The target was a DUF86 domain-containing protein from Brevundimonas sp.

Target sequence: MRYPPSERARDALLAMRENIGRAQGLVRTATALTLAEDWARLYAVVRCLEIISEASRRLSYEMLARHPDIDWRRLKDAGNVYRHVYDALDASLILNTVIEALPPLSRAVDAEISPPETS

Starting minibinder sequence: SKNYTPEEREENKELVREYLEIIKEYKEALRKVMEEKEKGDEEAYEEAKKKLFEIDKRMAKLREKVYSEIEVEEVNEIMVEILAE

Backbone model:
């Protein structure tokens, strides 16, 4: 038997989807160096990652277990680790998170928002 | 959303594969920078950073091309597809 996600879990998934898209758009044309020099853009990316991290904490263990390919611990920790970004190396770490971790997360989030169809 | 012909989808997949390869290069270069920083070898650290930022420039150009030619939802699907191979 399968239950739909709670209203609170659904709100979290929608917030994640929105902020994944925002983070990806913000880095689309950036290098780590240009991102480090553009403080407003960098702070916006970090804020997106913080929102994603916080929202992921509201997802059920069952939901997380359906997506074992996602490093949920890394995502939950990302917002705290990058709170104080000071140089291009820090920007490189943030950029890597966005480009590597967010695409598979986006697909997992979309799947949970629109549950699989049964025949 | 945009529909792609089978031929366009194959071209998209090849472009995304190229992008994933340079992301791998970037990740490895970043690992090397962190390794040299931990060892405290200042000369090796600066050399590793140079290489990282050279890859960074190539990666940014390829990313721009990918997202100019392919819808973001399609890129996400292709990336997951390739990584599952």
């Amino acid at each position: 038997m399968r239950y739909p996600p709670s209203e609170r879990a659904r709100d979290a998934l929608l917030a994640m989807r929105e902020n994944i898209g925002r983070a990806q758009g913000l880095v689309r044309t950036a290098t780590a160096l240009t991102l480090a020099e553009d403080w407003a853009r960098l702070y916006a990316v970090v804020r997106c990652l913080e929102i994603i991290s916080e929202a992921s904490r509201r997802l059920s263990y069952e939901m997380l277990a359906r997506h074992p390919d996602i490093d949920w611990r890394r995502l939950k920790d990302a917002g705290n680790v990058y709170r104080h970004v000071y140089d291009a190396l820090d920007a490189s770490l943030i950029l890597n998170t966005v480009i590597e971790a967010l695409p598979p997360l986006s697909r997992a989030v979309d799947a949970e928002i629109s549950p699989p169809e049964t025949s | 959303s945009k529909n792609y012909t089978p031929e366009e989808r194959e071209e998209n997949k090849e472009l995304v594969r190229e992008y994933l390869e340079i992301i791998k290069e970037y990740k490895e270069a970043l690992r090397k920078v962190m390794e040299e920083k931990e060892k405290g070898d200042e000369e090796a650290y600066e050399e590793a950073k140079k290489k990282l930022f050279e890859i960074d420039k190539r990666m940014a150009k390829l990313r721009e091309k990918v997202y100019s030619e392919i819808e973001v939802e399609e890129v996400n699907e292709i990336m997951v597809e390739i990584l599952a191979e």

All structures and outcomes described here were predicted computationally, and none was measured in an experiment.

## Mutant 1: F53->E

F53, in binder helix 2, lay against target L33 and A88. The predicted outcome of F53->E was a large loss of binding, and the starting sequence remained the working design. The mutant could not be placed reliably on the target, probably because a charged carboxylate is a poor partner for these nonpolar side chains.

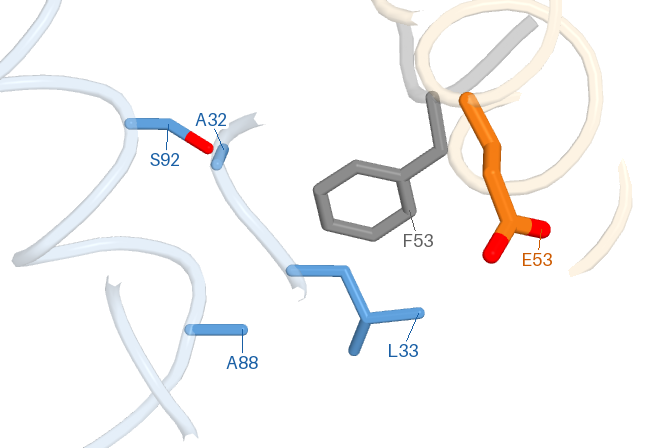
Binder substitution F53->E, with the old side chain in gray, the new one in orange and target A32, L33, A88 and S92 in blue. In every panel, a dashed line is a polar contact in that particular model; the text counts only contacts that most of the models share.

## Mutant 2: L30->G

L30->G removed a helix 1 side chain that rested on target S92, L93 and N96. Predicted binding was greatly weakened relative to the working design, so leucine stayed. No dependable binding mode emerged. Glycine presumably left a gap in the interface, and its flexibility may also have destabilized the helix.

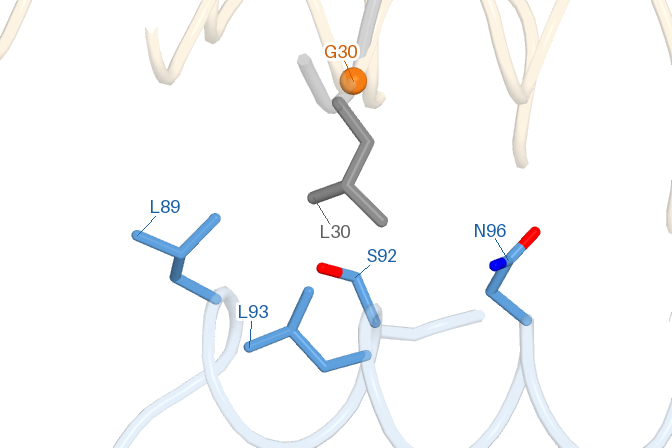
Binder substitution L30->G beside target L89, S92, L93 and N96.

## Mutant 3: E77->L

In binder helix 3, E77->L replaced a glutamate that lay against target R107. The mutant was predicted to associate more readily and became the working design. Leucine kept the contact with R107, which binder N76 now also reached. The glutamate had formed no salt bridge there, and leucine may have better suited the hydrocarbon portion of the arginine.

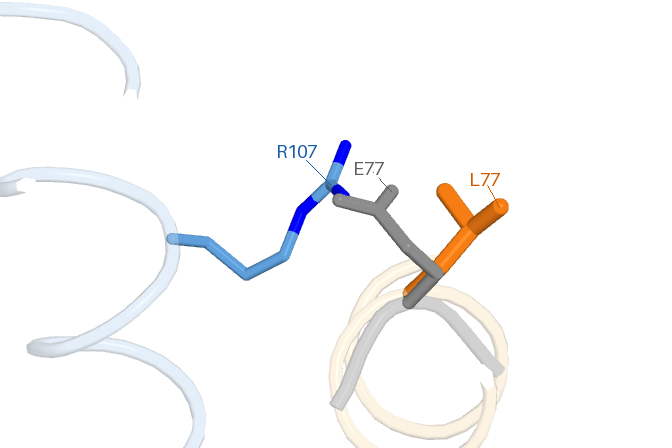
Binder substitution E77->L next to target R107.

## Mutant 4: Y19->V

Y19, in binder helix 1, only grazed target I99. Introducing Y19->V sharply lowered the predicted affinity, and tyrosine was retained. The model found no well-defined complex. So marginal a contact does not explain the loss, although the ring may have supported the binder's own fold.

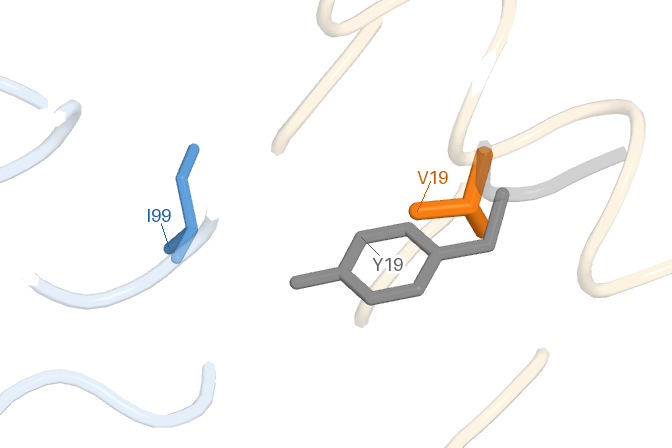
Binder substitution Y19->V near target I99.

## Mutant 5: L77->R

L77->R put a positive charge in place of the leucine that met target R107. The modelled interaction was essentially undisturbed, and the working design kept leucine. Arginine also lay against R107, despite their like charges. Taken with the glutamate result, this suggested that side-chain packing mattered more here than charge complementarity.

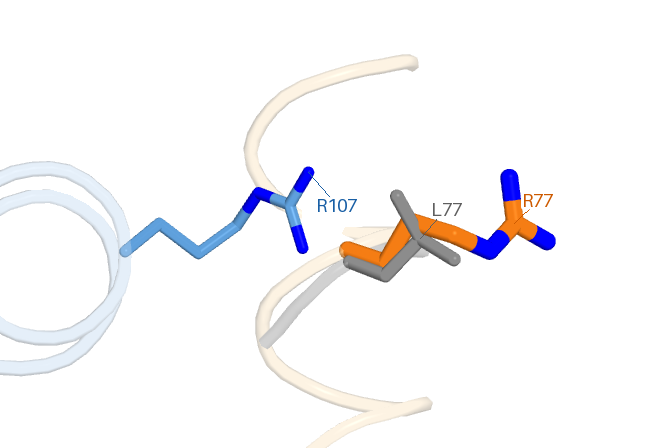
Binder substitution L77->R alongside target R107.

## Mutant 6: D56->E and Y67->W

D56->E and Y67->W were made together in binder helix 2. D56 had touched target T31 and A32 and hydrogen-bonded to the A32 backbone, while Y67 had leaned on target R28. Against the working design, the mutant was predicted to be a far weaker binder and was set aside. Its position on the target was uncertain. The longer glutamate may have displaced the hydrogen bond, or tryptophan may have been too bulky, but the effects could not be separated.

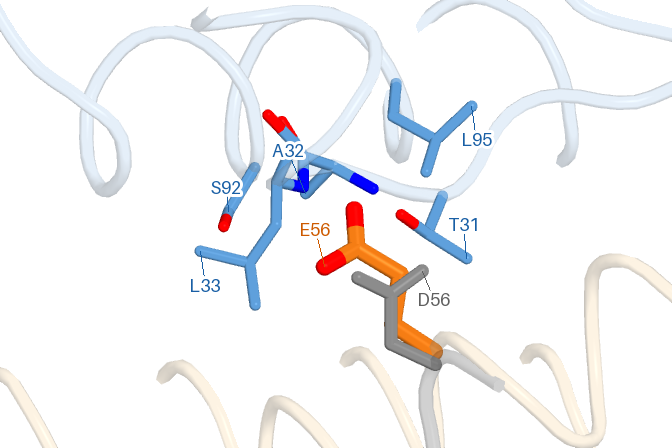
Binder substitution D56->E, superimposed on the earlier design's pose, with target T31, A32, L33, S92 and L95.

## Mutant 7: N76->F

N76, in binder helix 3, contacted target P103 and R107 and hydrogen-bonded to S106. The computed result of N76->F was a large loss of binding, so asparagine stayed. The binder adopted a different pose, with phenylalanine against target R74, A78, V81 and L93. The original site probably could not accommodate a large ring in place of a small amide.

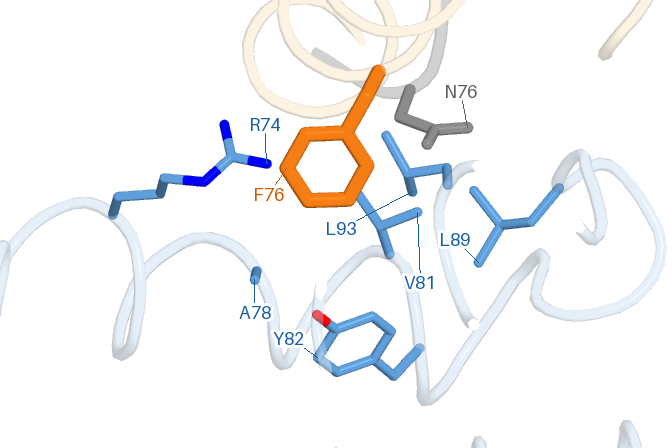
Binder substitution N76->F, with the old binder laid onto the new pose, near target R74, A78, V81, Y82, L89 and L93.

## Mutant 8: A60->G

A60->G removed a methyl group in binder helix 2 that touched target T31. Predicted binding weakened, and the substitution was not kept. Glycine merely brushed target A30, although binder D56 gained a hydrogen bond to the backbone of target L33. Lost packing and a more flexible helix probably outweighed that gain.

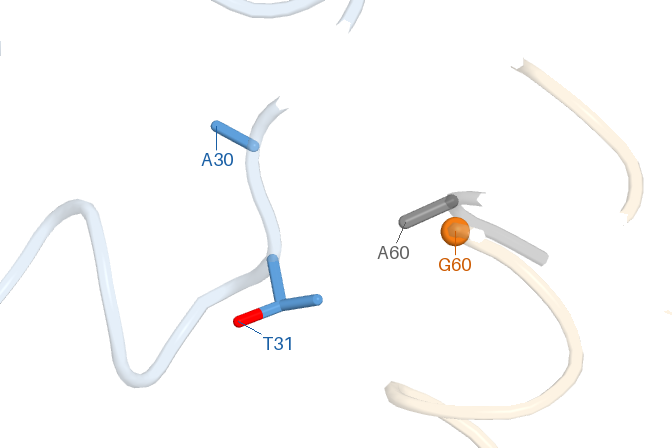
Binder substitution A60->G beside target A30 and T31.

## Mutant 9: R63->N

R63->N shortened a helix 2 side chain that lay along target R28 and hydrogen-bonded to the backbone of target V27 and A30. The mutant was expected to associate far less readily than the working design and was dropped. No convincing complex was obtained. Asparagine can donate hydrogen bonds, but it probably lacked the reach to make these.

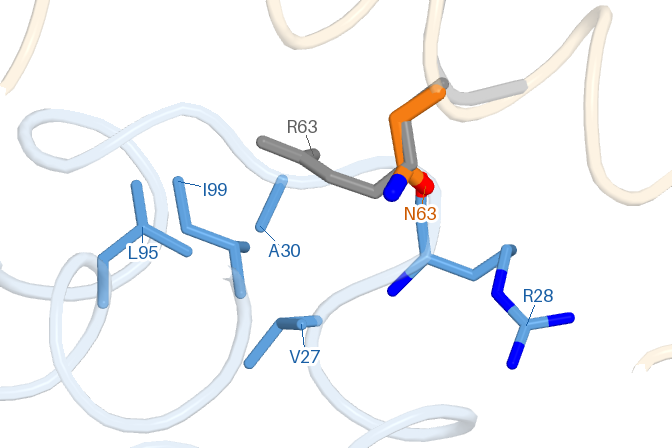
Binder substitution R63->N, overlaid on the earlier design's pose, with target V27, R28, A30, L95 and I99.

## Mutant 10: A60->L

Binder A60 contacted target T31, in a loop. Introducing A60->L raised the predicted affinity, and this mutant became the working design. Leucine extended across target T29, A30 and T31, while binder D56 lost its packing against target A32. The progression from glycine through alanine to leucine suggested that covering more of this loop with a nonpolar side chain was beneficial.

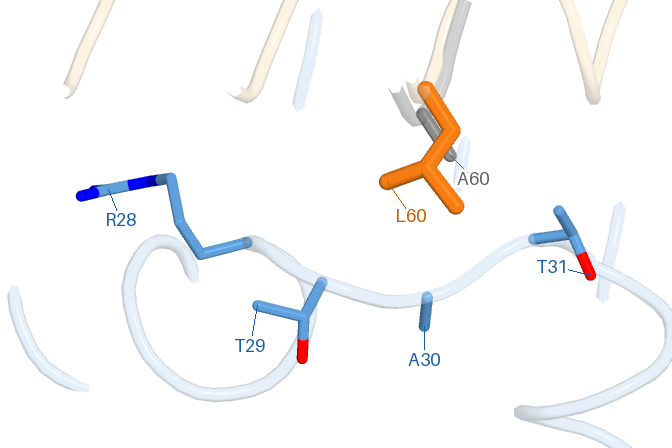
Binder substitution A60->L with target R28, T29, A30 and T31.

## Mutant 11: F53->L and M59->Q

F53->L and M59->Q both altered binder helix 2, where F53 met target L33 and A88 and M59 met target I99. The modelled interaction was severely undermined, and neither substitution was kept. Leucine only skimmed target L33, and glutamine scarcely reached L95 and I99. Binder V33 lost its contact with target L89, binder R63 traded packing on target R28 for a hydrogen bond to its backbone, and binder D56 regained packing on target A32. Poorer nonpolar contact was a likely cause, though neither substitution could be singled out.

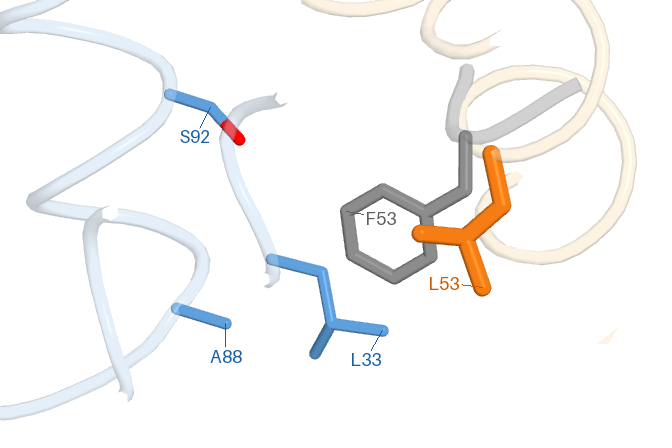
Binder substitution F53->L near target L33, A88 and S92.

## Mutant 12: K27->R and Y67->S

K27->R changed a helix 1 lysine that lay against target E100 in a salt bridge, and Y67->S removed the ring resting on target R28. Compared with the working design, the mutant was predicted to bind far more weakly and was discarded. It had no reliable docked position. Since arginine preserved the charge, loss of the ring was a plausible cause, but altered salt-bridge geometry could not be excluded.

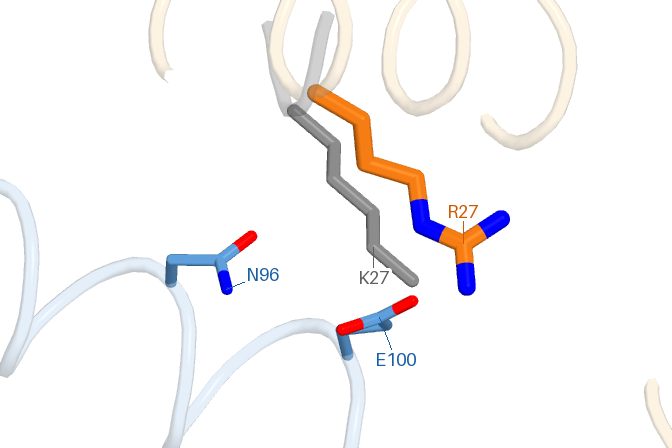
Binder substitution K27->R, placed on the earlier design's pose, with target N96 and E100.

## Mutant 13: V33->A and F53->H

V33->A trimmed a helix 1 residue that touched target L89, while F53->H changed the ring facing target L33 and A88. The predicted outcome for binding was an improvement, and both substitutions entered the working design. Alanine hardly reached L89, and histidine kept the L33 contact. Elsewhere, binder K37 gained a salt bridge with target D87 and binder Y45 settled against L89, while binder Y26 lost its hydrogen bond to the backbone of target S92. The smaller side chains may have permitted a favorable shift, but neither was tested alone.

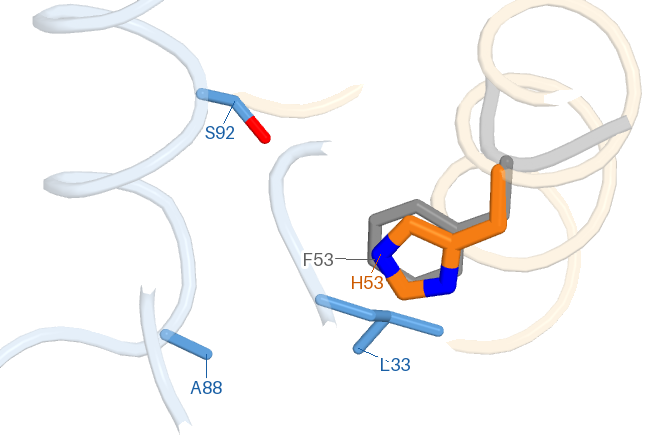
Binder substitution F53->H near target L33, A88 and S92.

## Mutant 14: M34->L

M34->L replaced a helix 1 methionine in contact with target L89 and L93. Predicted binding was about unchanged, and the working design kept methionine. Leucine retained only the L89 contact, and binder L30 lost its packing against target N96. The position appeared to tolerate another hydrophobic side chain of similar size.

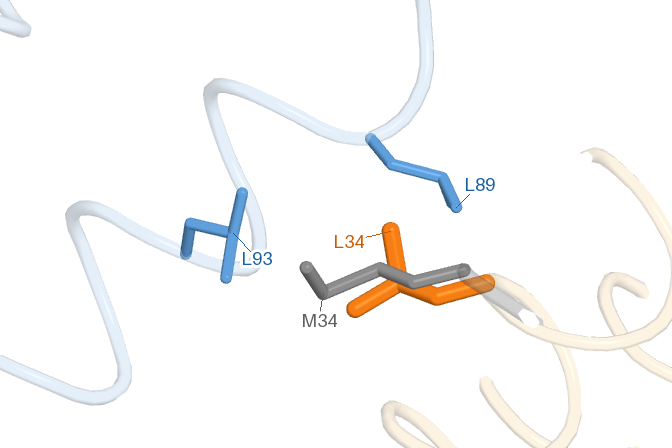
Binder substitution M34->L beside target L89 and L93.

## Mutant 15: N76->D

N76->D put a negative charge on a binder residue that still touched target P103 and R107, though it no longer hydrogen-bonded to S106. The mutant was predicted to associate much less readily and was not adopted. No clear binding mode was found. Aspartate is nearly the same size as asparagine, so the cost may have come from partly burying a charge, even near R107.

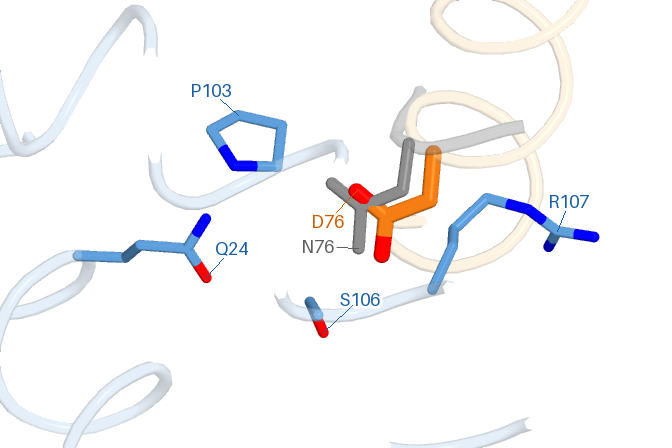
Binder substitution N76->D, superimposed on the earlier design's pose, with target Q24, P103, S106 and R107.

## Mutant 16: R63->Y and N76->M

Binder R63 lay along target R28 and hydrogen-bonded to the A30 backbone, while binder N76 met target P103 and R107. Introducing R63->Y and N76->M greatly lowered the computed affinity, leaving the working design unchanged. The complex could not be modelled with confidence. Either substitution might have been responsible, since both positions had been sensitive to single changes.

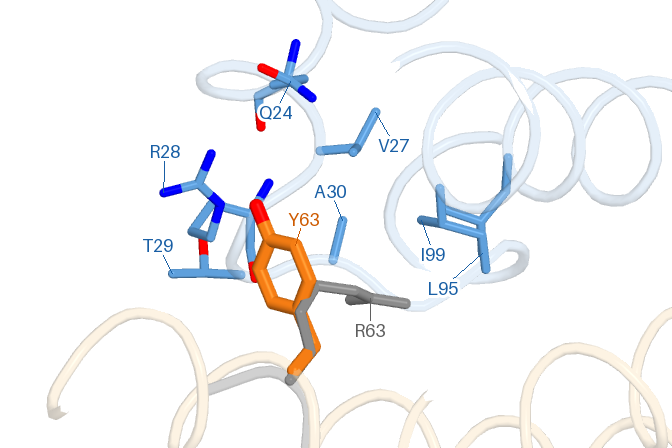
Binder substitution R63->Y, overlaid on the earlier design's pose, with target residues including V27, R28, T29 and A30.

## The best design and the target's preferences

The best design was mutant 13, which carried V33->A, F53->H, A60->L and E77->L and was predicted to bind far better than the starting design.

Final sequence: SKNYTPEEREENKELVREYLEIIKEYKEALRKAMEEKEKGDEEAYEEAKKKLHEIDKRMLKLREKVYSEIEVEEVNLIMVEILAE

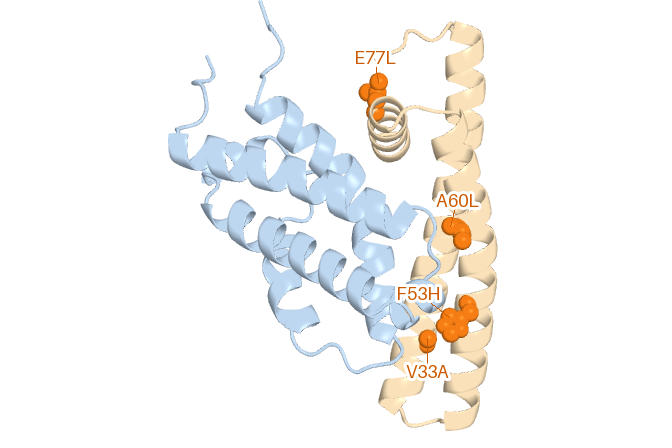
The final complex, with the target in pale blue, the binder in pale orange and side chains that differ from the start as orange spheres.

The predictions favored an interface spread over three binder helices. In helix 1, they favored leucine at position 30 against target L89, S92, L93 and N96, methionine or leucine at 34, and tyrosine at 19 despite its slight contact. Salt bridges from binder K27 and K37 to target E100 and D87, respectively, flanked this patch, although their contributions were not isolated.

In helix 2, the predictions favored a substantial nonpolar side chain at 60 over target T29 to T31, and arginine at 63 to reach the target backbone. The better designs also had a ring at 53 against target L33 and retained binder D56, M59 and Y67, though the evidence here came mostly from paired substitutions. In helix 3, a small neutral amide was preferred at 76, beside target P103, and leucine or arginine at 77, against target R107.

The predictions disfavored glycine at binder positions 30 and 60, acidic residues at 53, 76 and 77, valine at 19, a short side chain at 63 and a bulky ring at 76.